How does a small helical protein grip a surface where greasy side chains lie among charged ones and exposed backbone? It has to cover the hydrocarbon while finding partners for the polar groups. That is the problem posed by this strand-and-loop site on a DUF7330 domain-containing protein from Moniliophthora roreri.

The target sequence is MQTITKLKDRVKSWRRGSVSQTSVTRASNKASTKTNHVRLHRETGDIKEEFCIDPSREDIRLLAEGHEDSEGDRPKNLDIKAKDGNVELSVDLFLYSSFATPPIVMDVQSEKGSVSMELDAPNTLMSAALTLNIHALKEVKLKVPNHRAGLLKVSAGEVVVKGSLEKNISIISEYEGKRKYLIGDWCEGQRLDVYNIQVQEGNVNIQFIDEHGHAGGGVLIVV

The starting design, a 64-residue minibinder, is SERIRKTLRTFRRFLSRIRRKYRRSGNSAARRRQARQLFEIFIDDDNEELNRALRREYNEFLRQ

Here is the predicted structure of the unmutated complex.
Amino acid sequence: MQTITKLKDRVKSWRRGSVSQTSVTRASNKASTKTNHVRLHRETGDIKEEFCIDPSREDIRLLAEGHEDSEGDRPKNLDIKAKDGNVELSVDLFLYSSFATPPIVMDVQSEKGSVSMELDAPNTLMSAALTLNIHALKEVKLKVPNHRAGLLKVSAGEVVVKGSLEKNISIISEYEGKRKYLIGDWCEGQRLDVYNIQVQEGNVNIQFIDEHGHAGGGVLIVV
Amino acid sequence: SERIRKTLRTFRRFLSRIRRKYRRSGNSAARRRQARQLFEIFIDDDNEELNRALRREYNEFLRQ
Repeated sequence: MQTITKLKDRVKSWRRGSVSQTSVTRASNKASTKTNHVRLHRETGDIKEEFCIDPSREDIRLLAEGHEDSEGDRPKNLDIKAKDGNVELSVDLFLYSSFATPPIVMDVQSEKGSVSMELDAPNTLMSAALTLNIHALKEVKLKVPNHRAGLLKVSAGEVVVKGSLEKNISIISEYEGKRKYLIGDWCEGQRLDVYNIQVQEGNVNIQFIDEHGHAGGGVLIVV
Repeated sequence: SERIRKTLRTFRRFLSRIRRKYRRSGNSAARRRQARQLFEIFIDDDNEELNRALRREYNEFLRQ
């Protein structure tokens, strides 16, 4: 029996509208399960999950119960909200040529806690740009894809940049507690990822996803 | 207004990078597209004074 064959069959099932069942069954195996839309809202307790997002799928969204989509709005590729708990995510994006890919939108929120997220995406040559919105009360720790240009908008106490990202980030502006940075080489005509981060009481720590802790000292960027 | 001046200096610096990148090729369409992207990066919905200054710098760049 071929494990790869089984995985391909399940992926085909997703394309036929069996998304919710397939996605739930294989959440623990990143290589075997892909979905286009994930929504998980939790009033109590932490969220600790790993997702594989493939925007090329025509699959039906995975929806947490109790939410109606806005009419005319495109569903988000990732919509994670914890009310009382912390959020810890590992997300792999499978992005293809941007000529037909709709915008990638991801929202992650912890109303009373912290957010820790690792986001991996392919090299920009073959991919669409993404928007990631994070809201947290206490703290955000974010690992972003290497080799992708990005615009970082932050409202927080301090922004701590770690590792090789320190050498690949530029300050654009600081207004009324809002900060903008550019990540990577954006003047090459490539699309920019957008990271919108809001932390009410704490700091943001950010680095590239492939960073080892030994190589990176943090750089404190204070307004 | 000091923060606006700092942002405008940064904007001009990046516009200069765009000009240098496309000086040899003469590809004015790519140059204009990149400059528009830069302008959109710098626009701040909450700061009309900054946006007016950015638009003046952007339009000046396009006239060359």

Every structure here is computed, and the effect of each swap is inferred from those predictions rather than measured. All swaps are in the binder, and each round builds on the current lead, which at first is the starting design.

What happens when p.Phe42Leu trades a ring in helix 2 for a branched chain? Predicted affinity decreases. Phe42 rests against the target's Ile172, whereas the leucine variant has no reliable placement on the target. Leucine is also hydrophobic, so the ring's size or shape may matter.

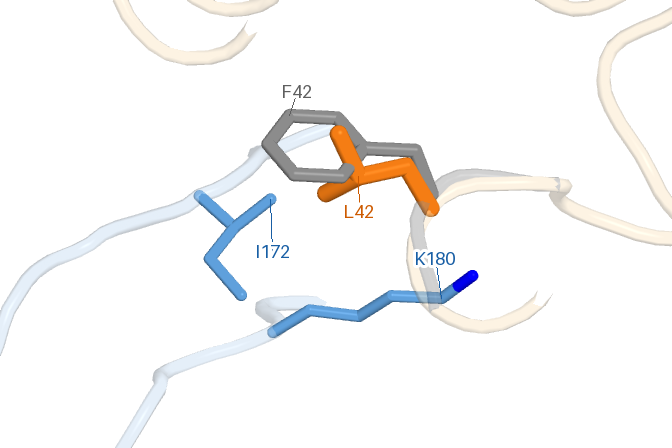
The p.Phe42Leu swap near target Ile172 and Lys180, with the old side chain gray, the new one orange and target residues blue. Dashes in these pictures mark polar contacts in a single prediction; a bond that most other predictions lack is treated as absent in the text.

How does p.Arg23Gly, in the loop after helix 1, fare? Predicted binding is essentially unchanged. Neither residue makes a lasting contact with the target, which probably explains the indifference. The lead keeps its arginine.

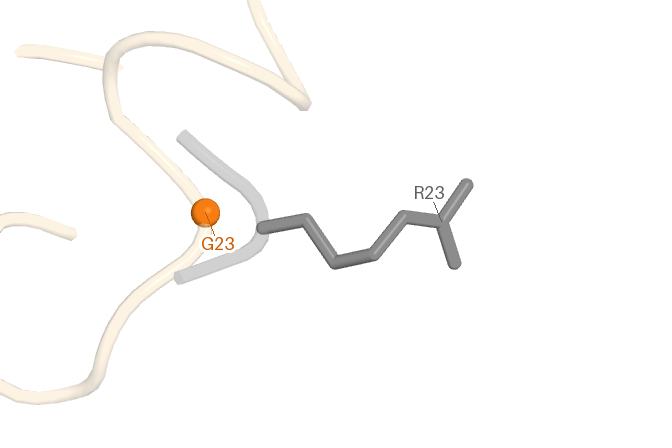
The p.Arg23Gly swap, with no target residue close enough to draw.

What about adding a hydroxyl to the helix 2 ring with p.Phe42Tyr? This is predicted to diminish binding. Phenylalanine's contact with target Ile172 gives way to an uncertain pose. Taken with the leucine result, this suggests the position needs a ring without a polar tip.

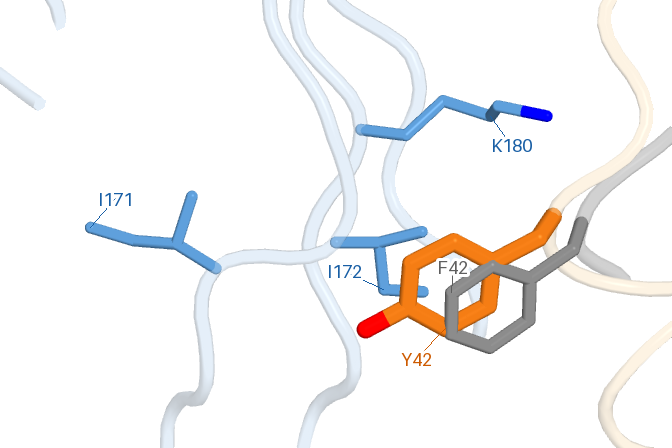
The p.Phe42Tyr swap beside target Ile171, Ile172 and Lys180.

What does p.Thr10Asn + p.Ile41Leu do, with a swap in each helix? Predicted affinity falls. In the lead, Thr10 only grazes target Ile171 and Ile172, while Ile41 leans on target Leu192 and hydrogen bonds through its backbone to target Lys180. The variant cannot be placed with confidence, and either swap could be responsible.

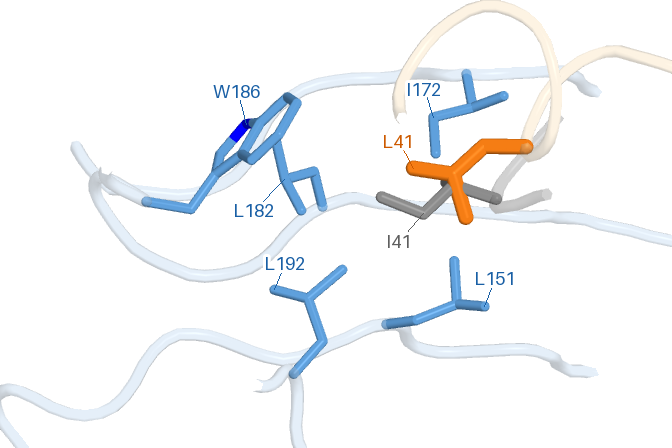
The p.Ile41Leu swap among target Leu151, Ile172, Leu182, Trp186 and Leu192.

And p.Arg9Ala + p.Thr10Asn, both in helix 1? The pair is predicted to boost binding and becomes the current lead. Position 9 has no stable contact before or after, but Asn10 turns threonine's glancing touch into a hydrogen bond with the backbone of target Ile171. An amide suits exposed strand backbone, making this a plausible explanation, though neither swap is tested alone.

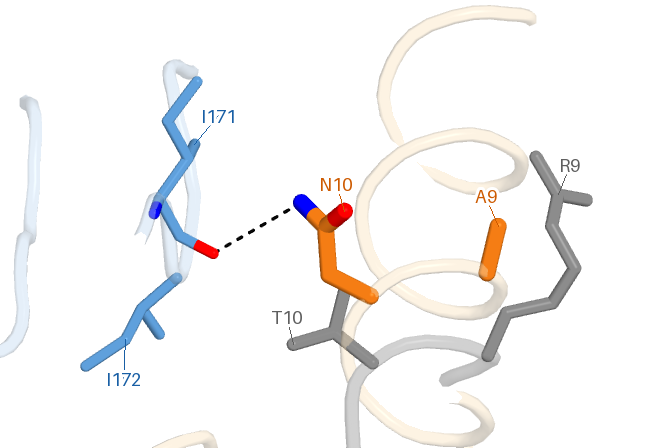
The p.Arg9Ala + p.Thr10Asn swaps near target Ile171 and Ile172.

How does helix 2 take p.Gln37Arg + p.Ile41Leu? Predicted affinity decreases. In the current lead, Gln37 lies against target Trp186, and Ile41 touches target Ile172, Trp186 and Leu192 while keeping its backbone bond to Lys180. The variant has no dependable pose, so the new charge and the altered branching cannot be judged separately.

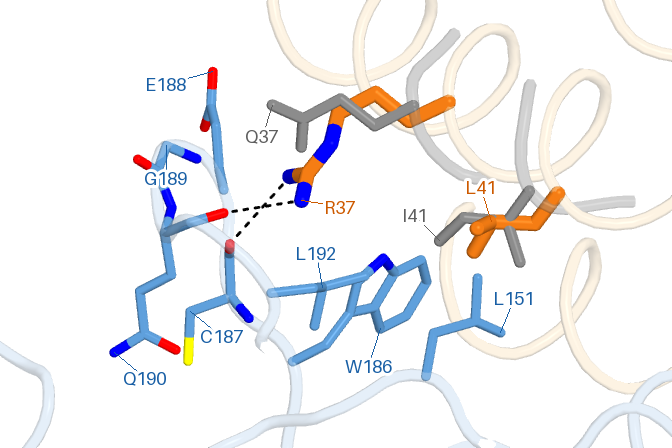
The p.Gln37Arg + p.Ile41Leu swaps near target Trp186, Glu188, Gln190 and Leu192.

What follows when p.Gln34Glu turns a helix 2 amide into an acid? The swap is predicted to diminish binding. Gln34 touches both Trp186 and Glu188 of the target, but Glu34 retains only the tryptophan. Repulsion between the two glutamates is a likely cause.

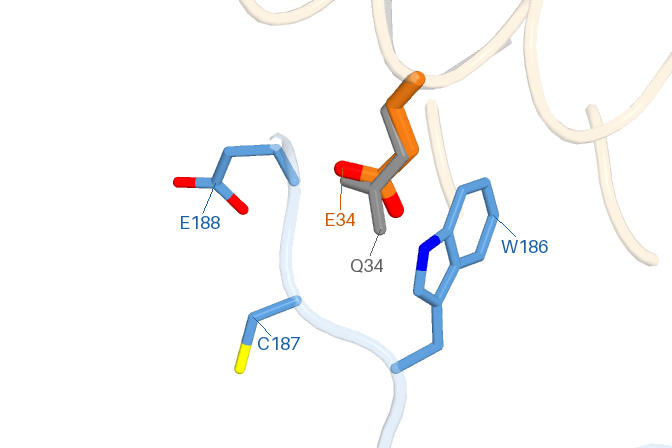
The p.Gln34Glu swap beside target Trp186, Cys187 and Glu188.

Where does p.Ile41Leu + p.Asp46Glu take the design? Predicted affinity goes down. The lead has Ile41 in its hydrophobic cluster and Asp46, in the following loop, forming a salt bridge with target Lys178. The variant again lacks a trustworthy pose. Leu41 is common to three such pairs, which hints that isoleucine's branching close to the backbone fits better, although the swap is never isolated.

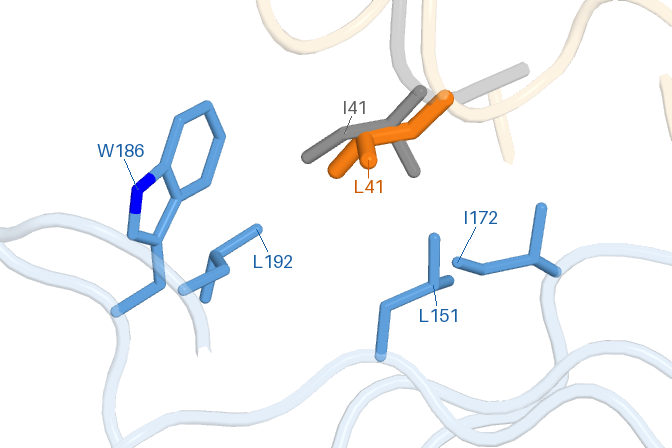
The p.Ile41Leu swap among target Leu151, Ile172, Trp186 and Leu192.

What does a negative charge in helix 1, p.Thr7Glu, bring? Predicted affinity increases, and this variant takes over as lead. Both residues sit against target Ser173, so the local contact does not explain the gain.

Elsewhere, Phe14 reaches target Ile172, Arg17 hydrogen bonds to target Ser170, and Lys21 bonds to the backbone of target Trp186. Meanwhile, the bonds from Asn10 to target Ile171 and from Ile43 to target Lys180 disappear, as does the Asp46 salt bridge. The binder may be settling a little differently.

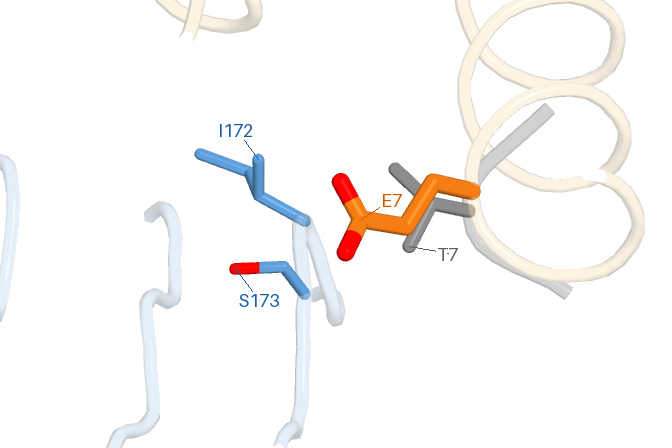
The p.Thr7Glu swap next to target Ile172 and Ser173.

What comes of p.Lys21Arg + p.Leu38Ile, one in each helix? Together they are predicted to boost binding, and both are carried forward. Arg21 keeps lysine's hydrogen bond to the target Trp186 backbone and adds a salt bridge with target Asp185. Ile38 meets Trp186 as leucine did, while Gln34 stops packing against it. Arginine's broad, charged head can serve two partners and may account for the gain, but the isoleucine could contribute too.

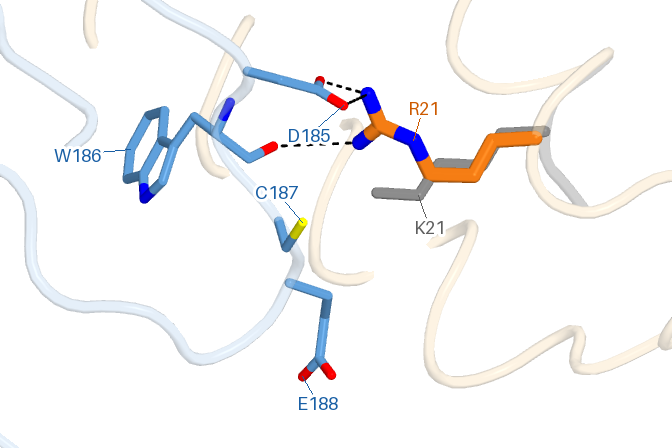
The p.Lys21Arg swap beside target Asp185, Trp186, Cys187 and Glu188.

How about p.Phe14Trp + p.Ile43Val, which enlarges a helix 1 ring and trims a loop residue? Predicted affinity decreases sharply. Phe14 covers target Ser170, Ile172 and Leu182, whereas Trp14 keeps only the latter two. Position 43 just brushes target Lys180 either way.

Arg17 loses its bond to target Ser170, and Arg21 loses its salt bridge. Glu7 now hydrogen bonds to target Ser173 instead of packing on it and touches target Tyr175, and Tyr22 reaches target Glu188, evidently without compensating. The bulkier ring may displace helix 1, though the valine cannot be cleared.

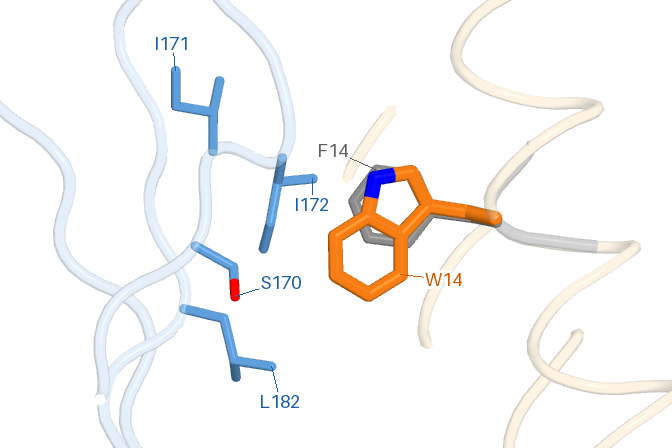
The p.Phe14Trp swap near target Ser170, Ile171, Ile172 and Leu182, with the old binder laid onto the new pose.

What is the effect of p.Arg3Gln + p.Ala30Gly, near the start of each helix? The combination is predicted to diminish binding. Gln3 still lies against target Tyr175, but without the positive charge that can favor an aromatic face. Gly30 keeps only a trace of alanine's contact with target Glu188, and glycine tends to loosen helices. Either change might explain the drop.

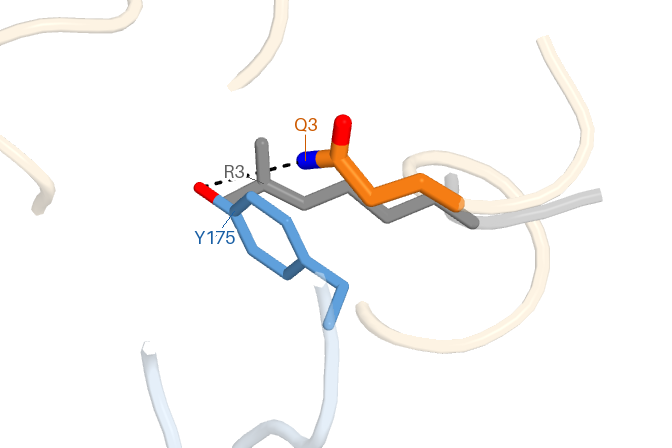
The p.Arg3Gln swap beside target Tyr175.

What if those helices receive p.Arg3His + p.Ile41Asp? Predicted affinity falls steeply. In the lead, Arg3 contacts target Tyr175, and Ile41 nestles against target Ile172 and Trp186. The variant finds no convincing pose. Putting a carboxylate among hydrophobic side chains is probably costly, though the histidine's share is unknown.

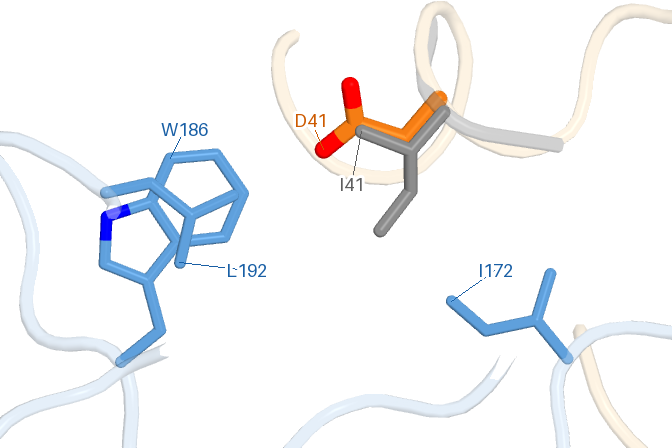
The p.Ile41Asp swap near target Ile172, Trp186 and Leu192, with the variant laid onto the earlier design's pose.

How does helix 1 respond to p.Arg17Asn + p.Arg21Asp? These swaps are predicted to diminish binding greatly, and the binder adopts a different pose. Arg17's hydrogen bond to target Ser170 gives way to Asn17 resting on target Trp186. Asp21 touches target Gly189, having lost both arginine's salt bridge and its backbone bond. Shorter side chains and a reversed charge seem poorly matched to this acidic loop.

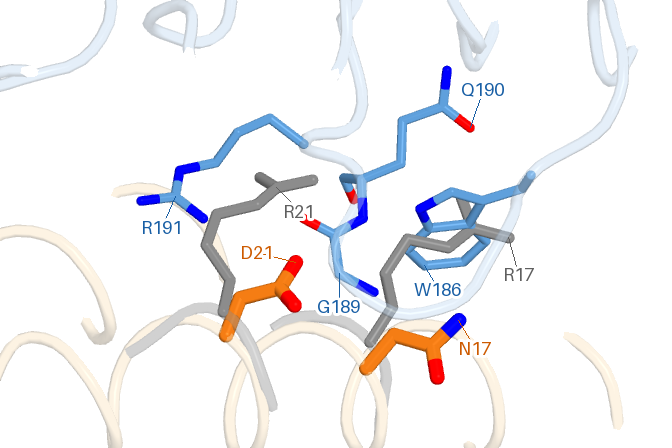
The p.Arg17Asn + p.Arg21Asp swaps near target Trp186, Gly189, Gln190 and Arg191, with the old binder laid onto the new pose.

What happens when p.Gln34Tyr + p.Gln37Ala replaces two glutamines in helix 2? Predicted affinity decreases. Tyr34 preserves glutamine's hydrogen bond to the target Trp186 backbone and its contact with Glu188, but packs against Trp186 in place of Cys187. Ala37 still touches that tryptophan. Arg21, however, loses its bond to the Trp186 backbone, so the changed bulk may disturb how the two helices share this loop.

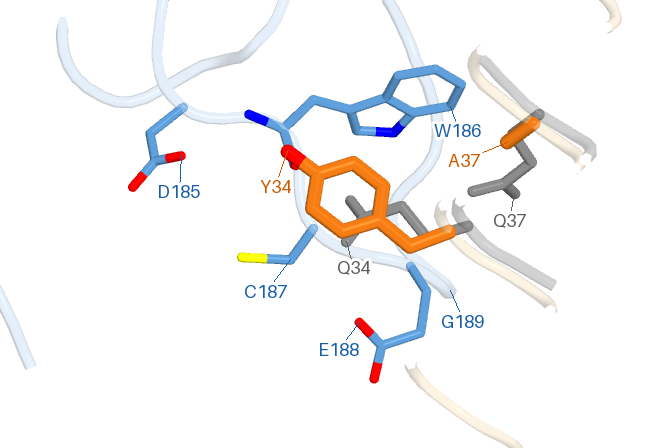
The p.Gln34Tyr + p.Gln37Ala swaps beside target Asp185, Trp186, Cys187 and Glu188.

What does p.Glu7Gln + p.Phe42Leu do across the two helices? Predicted affinity drops heavily. The lead has Glu7 against target Ser173 and Phe42 against target Ile172, while the variant's placement is too uncertain to interpret. Leu42 was unfavorable alone in the starting design, so this says little about the charge at position 7.

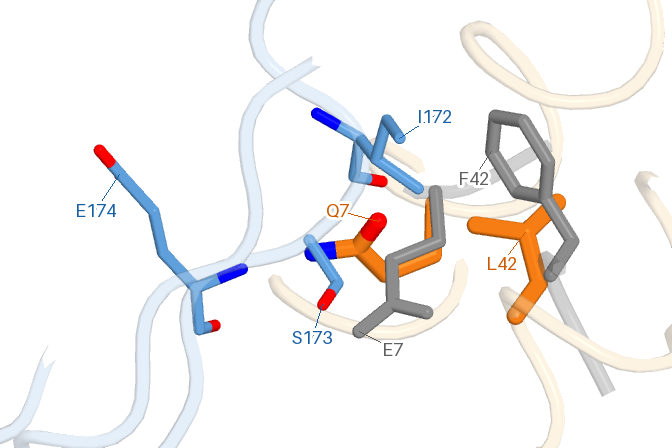
The p.Glu7Gln + p.Phe42Leu swaps near target Ile172, Ser173 and Glu174.

The best design overall carries p.Thr7Glu + p.Arg9Ala + p.Thr10Asn + p.Lys21Arg + p.Leu38Ile. Its predicted binding is far stronger than the starting design's, and its interface is modelled with confidence.

Its sequence is SERIRKELANFRRFLSRIRRRYRRSGNSAARRRQARQIFEIFIDDDNEELNRALRREYNEFLRQ

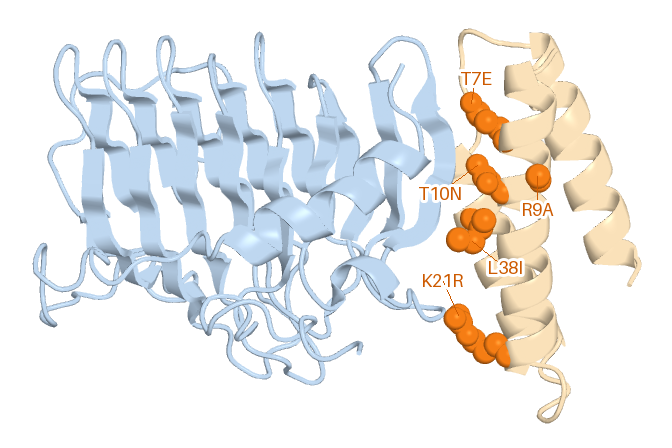
The final complex, with the target pale blue, the binder pale orange and side chains that differ from the start shown as orange spheres.

The predictions favor a closely fitted hydrophobic center, with binder Phe14, Ile41 and Phe42 meeting target Ile172, and Gln37, Ile38 and Ile41 covering target Trp186. Along the target's strand, they favor Arg3 against Tyr175, Glu7 against Ser173, Arg17 bonding to Ser170, and Asn10 bonding to the backbone, now at Ile172. The acidic loop suits positive or neutral hydrogen bond donors: binder Arg21 pairs with target Asp185, Arg33 pairs with target Glu188, and Gln34 bonds to the target Trp186 backbone.

The clearest things to avoid in the binder are leucine or tyrosine at 42 and an acid at 34. On the weaker evidence of paired swaps, the predictions also discourage replacing Ile41, enlarging Phe14, or giving up the arginines at 3, 17 and 21.